# Substitutions in a minibinder against RimP

The target is ribosome maturation factor RimP from Porphyromonadaceae.

Target sequence: MIDREQIVRIVSDYLSTGETFLVEVAIHPGNRILVELDSAQGVCIDECVALSRHIESQVDRDIEDYELEVGSTGLTSPLKVMRQWENCIDSELSVLLTNGMKETGRLITVAPEAIKLEVVRMVKPEGAKRKKPETQELTIVMADIKQAVRII

Starting binder sequence: MEVRRLELEENERYIEAVFSRPGKPDRVNVEFAIQRGGGPPSFSSSRLRLSDEELRSLSDEELREIARDFVRSR

Folding the sequences together gives this model.
């Protein structure tokens, strides 16, 4: 049986010093191994090929056959690991909360426990005829986030 | 060792399929590089069970259809 943790170790060791990092390893029915990568500069096809060949050198198909796919996250794919969050600082995010509410704004800081998001609200100052934009900083507990995606 | 290399397009994706041997005479590896405009790259590999004779008897277009079927199944 193909062991997900074995694949994670192989990939993590291979990527240990570069800007490309592992986002996820999944094993689907039929021994289909999916390895998802990301990078601040983007992942190119040559990197996917090189990692695929490295995995094949460490995991013998003659013992147990498998399909292997190595690919990059899409620009609008949900964020899954801390380095993706860190790479999104100063980027516009759409953040879906566990209560169903959605916040959109610029990511200011990220920590394991919480993020800070800069949002712009249209507010009406006392005595004004028109609403004006006001920048507000929201702190959102990471546990309250159901999903976050980059906008644009 | 690379045996046949083909280029094709499926659902606005440019795909290069390389049919190569894994070192055993009765098997051919099928490797697919999937890249499309604006989309994330991916590379997939799988094994097909084809003899040398079977591989040689297939035309480029027949091999392209095998590659298309593989991509469509994902």
């Amino acid at each position: 049986m193909i062991d997900r943790e074995q694949i994670v170790r192989i990939v993590s060791d291979y990527l240990s010093t570069g800007e490309t990092f592992l986002v996820e390893v999944a094993i689907h029915p039929g021994n289909r191994i999916l390895v998802e990568l990301d990078s601040a500069q983007g992942v190119c096809i040559d990197e996917c090929v090189a990692l695929s060949r490295h995995i094949e050198s460490q995991v013998d198909r003659d013992i147990e056959d498998y399909e292997l796919e190595v690919g990059s996250t899409g620009l609008t794919s949900p964020l899954k690991v801390m380095r993706q969050w860190e790479n999104c600082i100063d980027s516009e995010l759409s953040v879906l909360l566990t209560n169903g509410m959605k916040e959109t704004g610029r990511l200011i800081t990220v920590a394991p426990e919480a993020i800070k998001l800069e949002v712009v609200r249209m507010v009406k100052p006392e005595g004004a005829k028109r609403k004006k934009p006001e920048t507000q900083e929201l702190t959102i507990v990471m546990a309250d986030i159901k999903q976050a995606v980059r906008i644009i | 060792m690379e045996v046949r290399r083909l280029e094709l397009e499926e659902n606005e994706r440019y795909i290069e399929a390389v049919f190569s041997r894994p070192g055993k005479p009765d098997r051919v590896n099928v490797e697919f590089a999937i890249q499309r405009g604006g989309g994330p790259p991916s590379f997939s590999s799988s094994r097909l069970r084809l003899s040398d004779e079977e591989l040689r008897s297939l035309s480029d277009e027949e091999l392209r259809e095998i590659a298309r079927d593989f991509v469509r199944s994902r």

All structures and binding outcomes here are computed predictions, and none comes from an experiment.

## Step 1: Ala33Val/Arg47Gly

The Ala33Val/Arg47Gly variant is predicted to bind worse than the starting design, which remains the reference (the best design so far). In binder strand 3, valine rests against target Ile45 just as alanine does. In strand 4, glycine gives up arginine's salt bridge to target Asp62 and its packing against Arg61, while binder Pro41 loses contact with target Cys44 and Ser72. The missing salt bridge is a plausible cost, but neither substitution is tested alone.

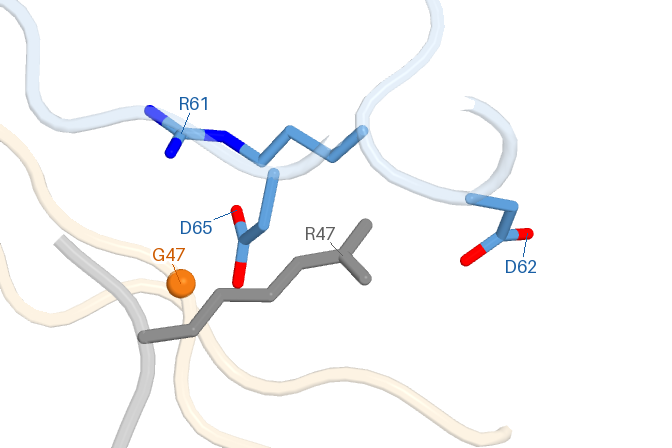
Arg47Gly near target Arg61, Asp62 and Asp65, with the old side chain in gray, the new one in orange and target residues in blue. Throughout, dashed lines are the polar contacts of just the one model drawn; only those that persist from model to model count as bonds in the text.

## Step 2: Glu31Leu

With Glu31Leu, predicted binding deteriorates sharply versus the reference. Binder Glu31, in strand 3, forms a salt bridge with target Arg53, although it also lies near the like charge of target Glu56. With leucine there, the binder cannot be placed reliably on the target. The salt bridge appears to be worth much more than any relief from that repulsion.

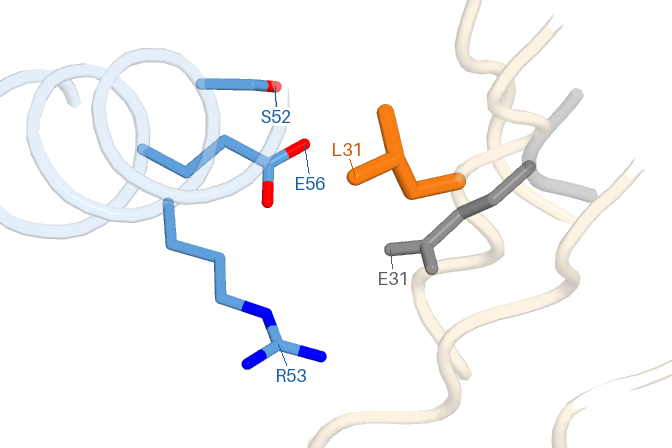
Glu31Leu beside target Ser52, Arg53 and Glu56.

## Step 3: Glu31Trp/Ser45Ile

In silico, Glu31Trp/Ser45Ile should greatly lower affinity for the target. Binder Ser45, in strand 4, hydrogen bonds to target Glu56 and Arg61. An isoleucine side chain cannot make those bonds, and tryptophan cannot replace the charge of binder Glu31. No dependable pose emerges, so this explanation rests on what is removed.

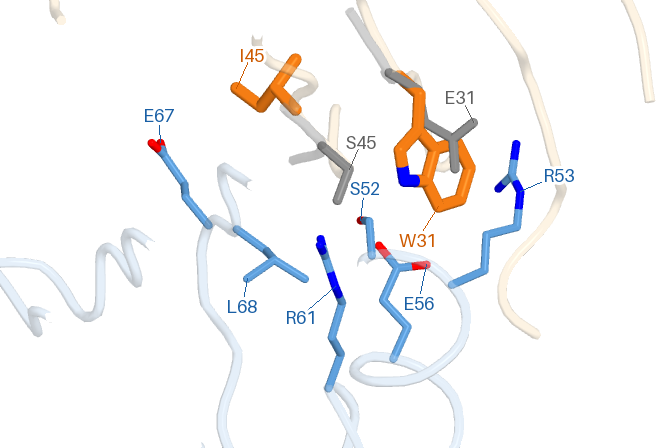
Ser45Ile and Glu31Trp laid onto the reference pose, with target Ser52, Arg53, Glu56, Arg61, Glu67 and Leu68.

## Step 4: Phe43Leu/Phe70Tyr

For Phe43Leu/Phe70Tyr, the computed binding result is approximate parity with the reference, and neither substitution is kept. Leucine in binder strand 4 covers the same target helix residues as phenylalanine (Cys48, Val49 and Ser52) and retains the backbone hydrogen bond to target Val70, suggesting that an aromatic ring is not essential. In binder helix 2, Tyr70 turns a glancing contact with target Glu67 into packing and a hydrogen bond, without a net benefit for the pair.

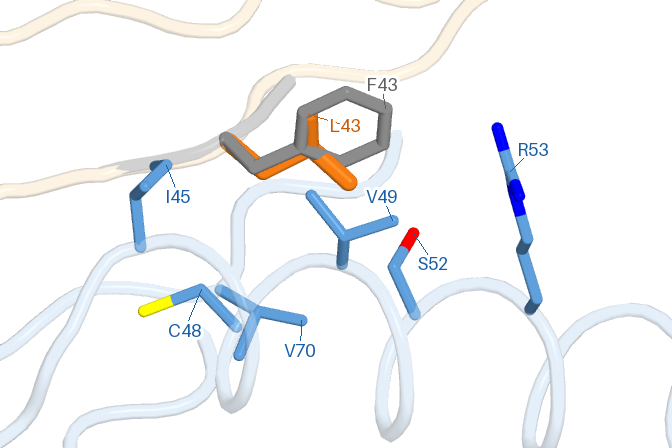
Phe43Leu among target Ile45, Cys48, Val49, Ser52, Arg53 and Val70.

## Step 5: Pro41Val

Pro41Val leaves the binder's predicted hold on the target tighter, and this variant becomes the reference. Proline in strand 4 lies against target Cys44, Ile45 and Ser72. Valine keeps the Ile45 contact and the backbone pairing with Ser72, and adds another backbone hydrogen bond to that serine. Unlike proline, valine has a backbone NH and favors strands, which may explain the gain even though binder Pro40 loses its packing against target Ser72.

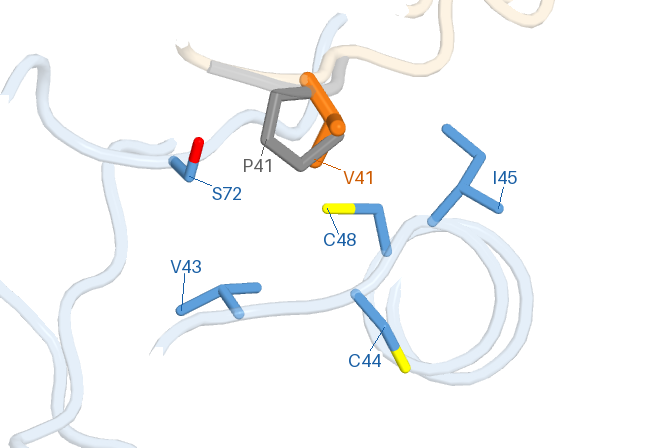
Pro41Val with target Val43, Cys44, Ile45, Cys48 and Ser72.

## Step 6: Ser45Gln

The Ser45Gln variant is modelled as binding worse than the reference. Glutamine still hydrogen bonds to target Glu56 and Arg61 and adds packing against Leu68, but the backbone hydrogen bond to Arg61 disappears. Binder Ser46 and Arg47 also lose their packing against target Glu67 and Arg61, respectively. The longer side chain probably disturbs the local fit, and a new salt bridge from binder Arg27 to target Asp62 does not make up for it.

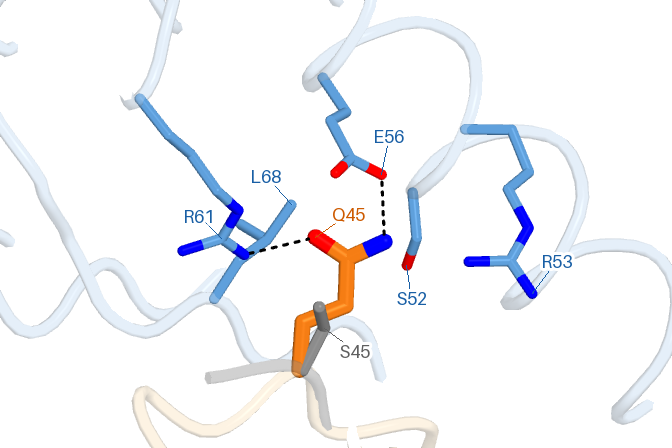
Ser45Gln facing target Ser52, Arg53, Glu56, Arg61 and Leu68.

## Step 7: Ser45Ile

With Ser45Ile alone, computed binding deteriorates severely versus the reference. Backbone pairing with target Leu68 survives, but the hydrogen bonds to target Glu56 and Arg61 vanish. Binder Ser42 and Ser46 also stop resting against target Glu69 and Glu67. A hydrocarbon side chain likely leaves the charged groups around it without a polar partner.

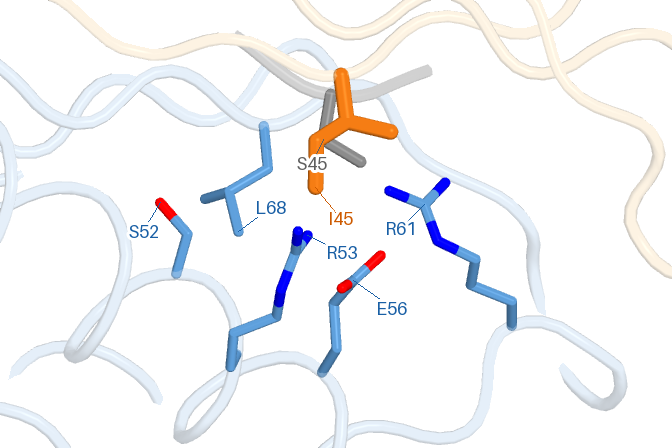
Ser45Ile facing target Ser52, Arg53, Glu56, Arg61 and Leu68.

## Step 8: Ile34Lys

According to the prediction, Ile34Lys should lower affinity. Ile34, in binder strand 3, only grazes target Ile45, and lysine only grazes target Ile45 and Glu69, forming no salt bridge. The contacts do not explain this loss.

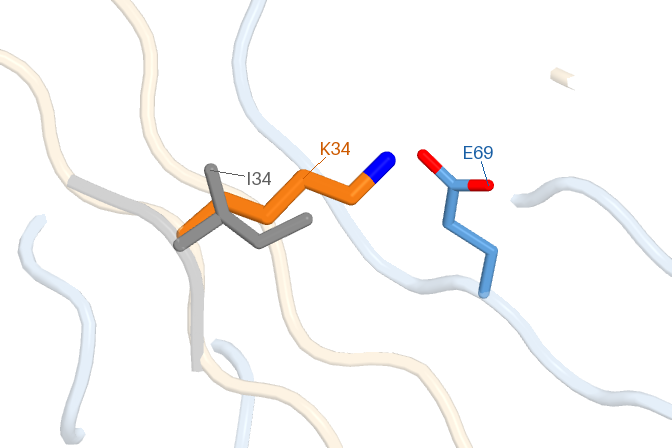
Ile34Lys near target Glu69.

## Step 9: Ser42Ala/Ser45Asn

For Ser42Ala/Ser45Asn, the predicted result is a large loss of binding relative to the reference. Alanine in binder strand 4 preserves serine's packing against target Glu69. Asparagine keeps hydrogen bonds to target Glu56 and Arg61 but, like glutamine, loses the backbone bond to Arg61. Binder Lys24 also loses packing against target Asp62. Polarity alone may be insufficient at binder position 45, though the alanine could contribute too.

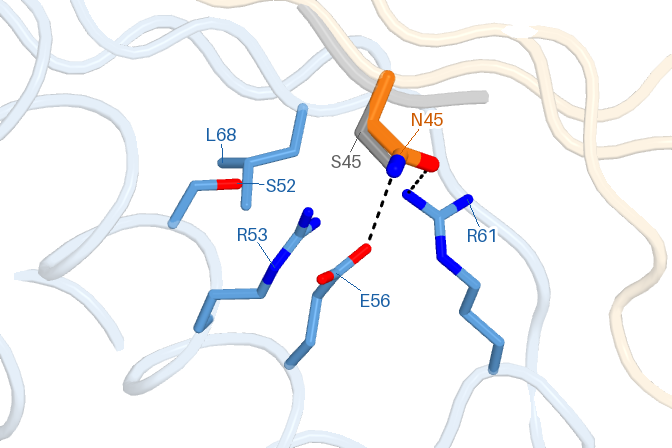
Ser45Asn with target Ser52, Arg53, Glu56, Arg61 and Leu68.

## Step 10: Glu31Thr

Glu31Thr leaves the modelled hold on the target far looser, with no trustworthy bound arrangement. Threonine is polar and suits a strand, but it is short and uncharged. Together with the leucine result, this suggests that target Arg53 needs the charge and reach of glutamate.

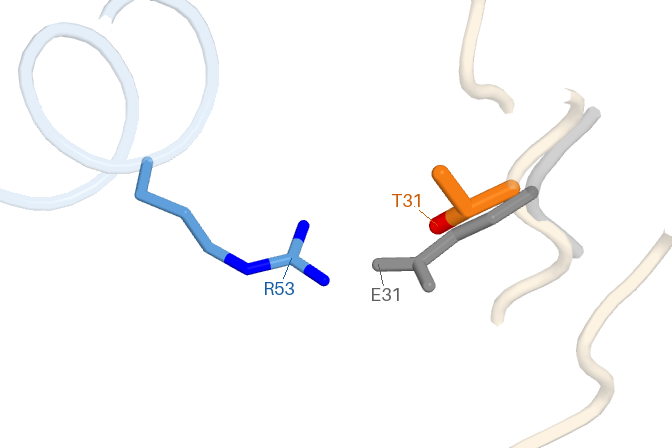
Glu31Thr laid onto the reference pose beside target Arg53.

## Step 11: Ser46Lys/Phe70Lys

The Ser46Lys/Phe70Lys variant is expected to bind worse than the reference. Lys46, in binder strand 4, keeps serine's packing against target Glu67 and adds a salt bridge to it. Binder Lys70 has no persistent target contact, where phenylalanine had a faint one. These contacts hardly account for a loss; replacing a hydrophobic helix residue might instead unsettle the binder's own fold.

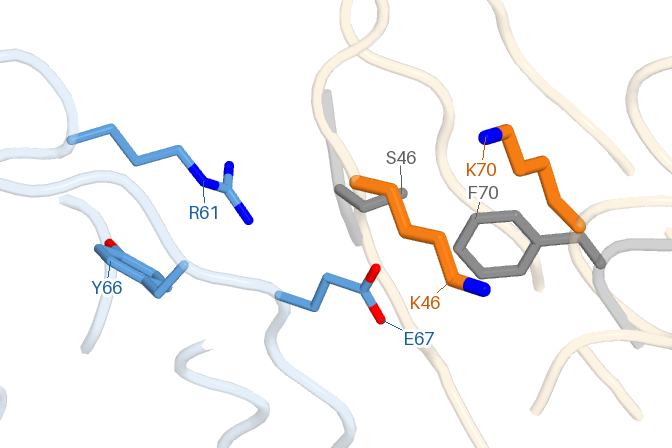
Ser46Lys and Phe70Lys with target Arg61, Tyr66 and Glu67.

## Step 12: Glu31Tyr/Arg47Tyr

With Glu31Tyr/Arg47Tyr, predicted binding falls far below the reference. Binder Tyr31 merely brushes target Glu56, and binder Tyr47 settles against target Asp65. The salt bridges from these positions to target Arg53 and Asp62 are gone, as is the one from binder Lys24 to Asp62. New polar contacts, from binder Arg27 to target Asp65 and binder Ser46 to target Glu67, apparently cannot replace them.

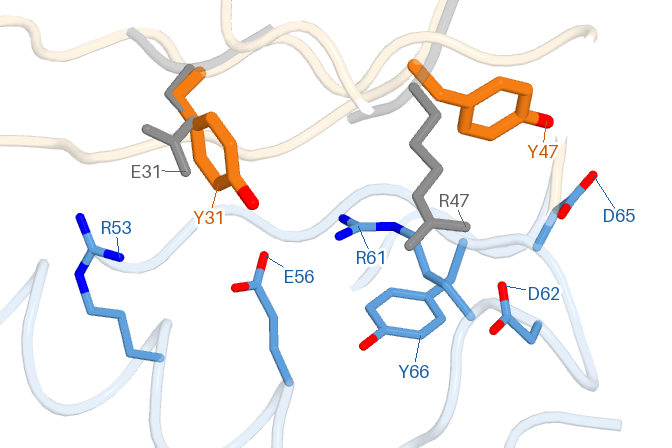
Arg47Tyr and Glu31Tyr with target Arg53, Glu56, Arg61, Asp62, Asp65 and Tyr66.

## Step 13: Ser45Asn/Arg74Gln

In silico, Ser45Asn/Arg74Gln should reduce affinity steeply. Arg74, the binder's last residue, forms a salt bridge with target Glu69 while sitting near the like charge of target Arg32. Glutamine removes that charge, and asparagine again replaces the small hydroxyl side chain at binder position 45. The pose is too uncertain to read new contacts or divide the blame.

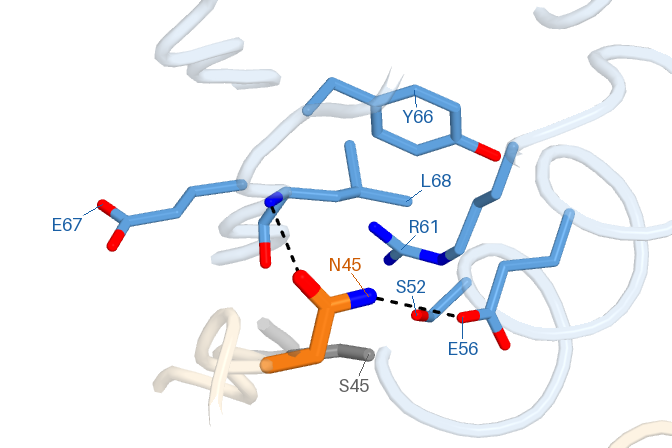
Ser45Asn with target Ser52, Glu56, Arg61, Tyr66, Glu67 and Leu68.

## Step 14: Glu31Ala/Ser44Trp

For Glu31Ala/Ser44Trp, computed binding shows a loss relative to the reference. Alanine drops the salt bridge to target Arg53 and makes no lasting contact. In binder strand 4, tryptophan lies against target Glu69, which serine scarcely reaches, and binder Arg47 gains contacts with target Gly30 and Tyr66. These additions may explain why the loss is milder than in the earlier variants lacking binder Glu31.

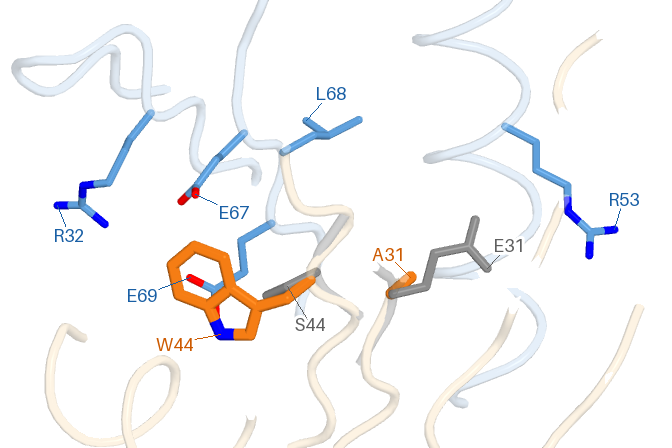
Ser44Trp and Glu31Ala with target Arg32, Arg53, Glu67, Leu68 and Glu69.

## Step 15: Pro40Thr/Ser46Lys

Pro40Thr/Ser46Lys makes the predicted hold tighter, and both substitutions join Val41 in the new reference. Binder Lys46 again adds a salt bridge to target Glu67. Thr40, in strand 4, trades proline's packing against target Gly74 for light contact with Ser72 through Gly74, while binder Val41 gains contact with target Val43. The salt bridge is an appealing explanation, but it also forms in step 11, where predicted binding falls. The accompanying substitution evidently matters, and neither earns sole credit.

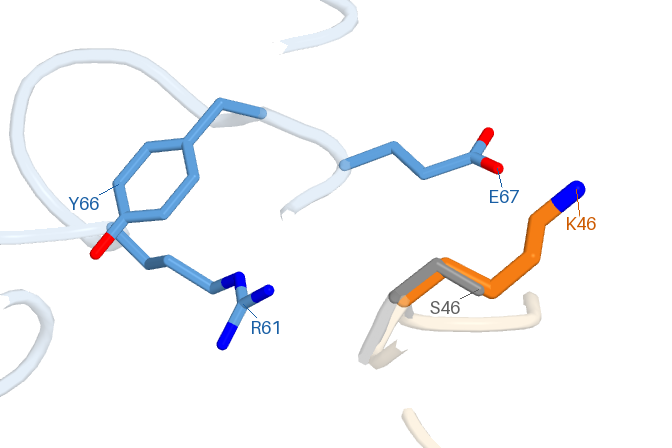
Ser46Lys beside target Arg61, Tyr66 and Glu67.

## Step 16: Ser45Asn/Asp52Ser

The Ser45Asn/Asp52Ser variant is predicted to bind far worse than the new reference. Binder position 52, in helix 1, has no stable target contact before or after. Asparagine hydrogen bonds to target Ser52 as well as Glu56 and Arg61, yet again lacks the backbone bond to Arg61. Its poor showing alongside three different partners suggests that geometry matters more here than an extra hydrogen bond.

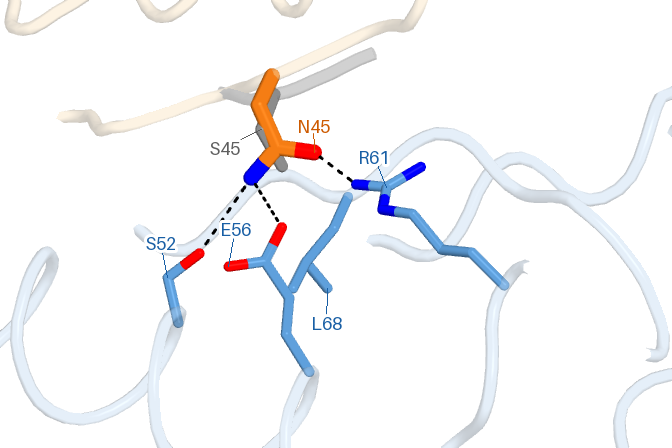
Ser45Asn with target Ser52, Glu56, Arg61 and Leu68.

## Step 17: Phe43Arg/Arg47Glu

With Phe43Arg/Arg47Glu, modelled binding deteriorates heavily versus the reference. Binder Arg43 retains the helix packing and adds a hydrogen bond to target Ser52 and a salt bridge to Glu56, but it brings charge onto a largely nonpolar patch beside target Arg53. Binder Glu47 loses the salt bridge to target Asp62 and sits near the similarly charged Asp65. Binder Ser45 also loses its backbone bond to target Arg61. Either new charge could be responsible.

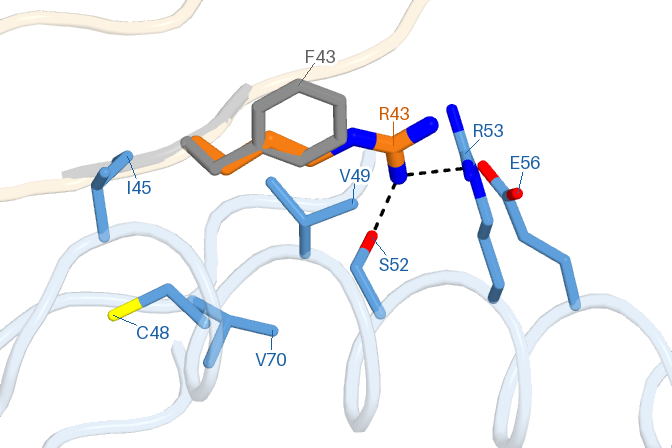
Phe43Arg among target Ile45, Cys48, Val49, Ser52, Arg53, Glu56 and Val70.

## Step 18: Arg36His/Ser45Thr

By computation, Arg36His/Ser45Thr should raise affinity, and both substitutions enter the reference. Binder position 36, in strand 3, makes no sustained target contact with either residue. Threonine preserves serine's whole network with target Glu56, Arg61 and Leu68, including the backbone bond to Arg61, and binder Ser44 gains a hydrogen bond to target Glu69. Threonine plausibly holds the hydroxyl in place while favoring the strand, although a contribution from histidine cannot be excluded.

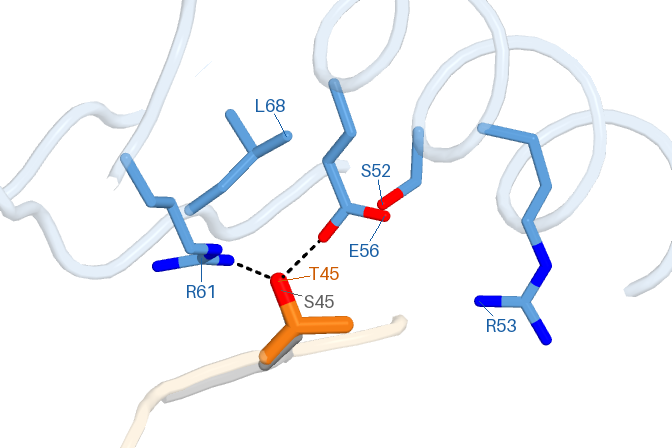
Ser45Thr facing target Ser52, Arg53, Glu56, Arg61 and Leu68.

## Step 19: Ala33Pro/Arg47Trp

For Ala33Pro/Arg47Trp, the predicted result is a loss of binding, so the reference stands. Proline still touches target Ile45, though it generally fits poorly within a strand. Tryptophan keeps arginine's packing against target Arg61 but forfeits the salt bridge to Asp62, and binder Thr45 loses its side-chain hydrogen bond to Arg61. Added packing elsewhere seems unable to offset these polar losses.

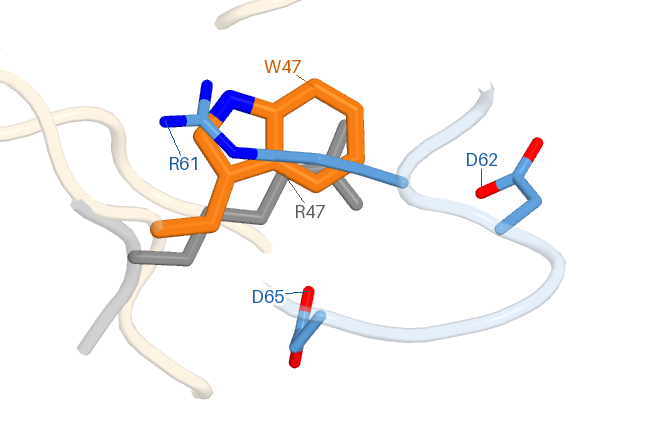
Arg47Trp near target Arg61, Asp62 and Asp65.

## The final design and what RimP wants

The best design is the reference from step 18, carrying Arg36His/Pro40Thr/Pro41Val/Ser45Thr/Ser46Lys. It is predicted to bind far better than the starting design, with a confidently modelled interface.

Final binder sequence: MEVRRLELEENERYIEAVFSRPGKPDRVNVEFAIQHGGGTVSFSTKRLRLSDEELRSLSDEELREIARDFVRSR

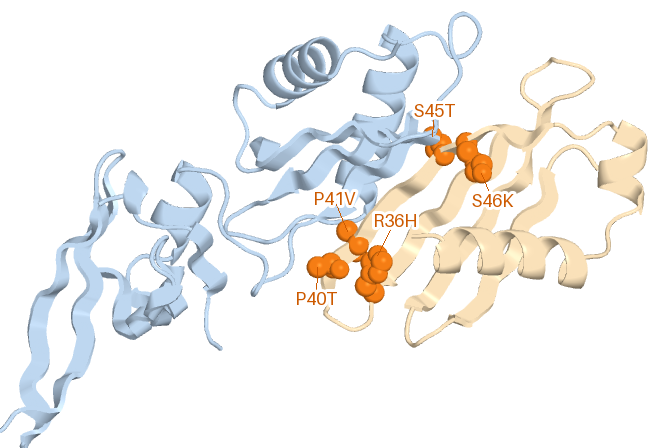
The whole final complex, with the target in pale blue, the binder in pale orange and side chains that differ from the start as orange spheres.

The predictions favor a binder strand whose positions 41, 43 and 45 pair with the backbone of target Ser72, Val70 and Leu68. Valine is preferred over proline at binder position 41. Position 43 suits a hydrophobic side chain against the target helix, either phenylalanine or, judging from one paired change, leucine. Position 45 appears to need the compact hydroxyl of serine or threonine for target Glu56 and Arg61, since every variant with isoleucine, asparagine or glutamine there fares worse.

Around that strand, the predictions favor complementary charges: binder Glu31 for target Arg53, binder Lys24 and Arg47 for target Asp62, binder Lys46 for target Glu67, and binder Arg74 for target Glu67 and Glu69. Of these, only Glu31 is supported by single substitutions. The predictions argue against replacing it or putting lysine at binder position 34 and, less directly, against removing binder Arg47 or placing a positive charge at binder positions 43 and 70.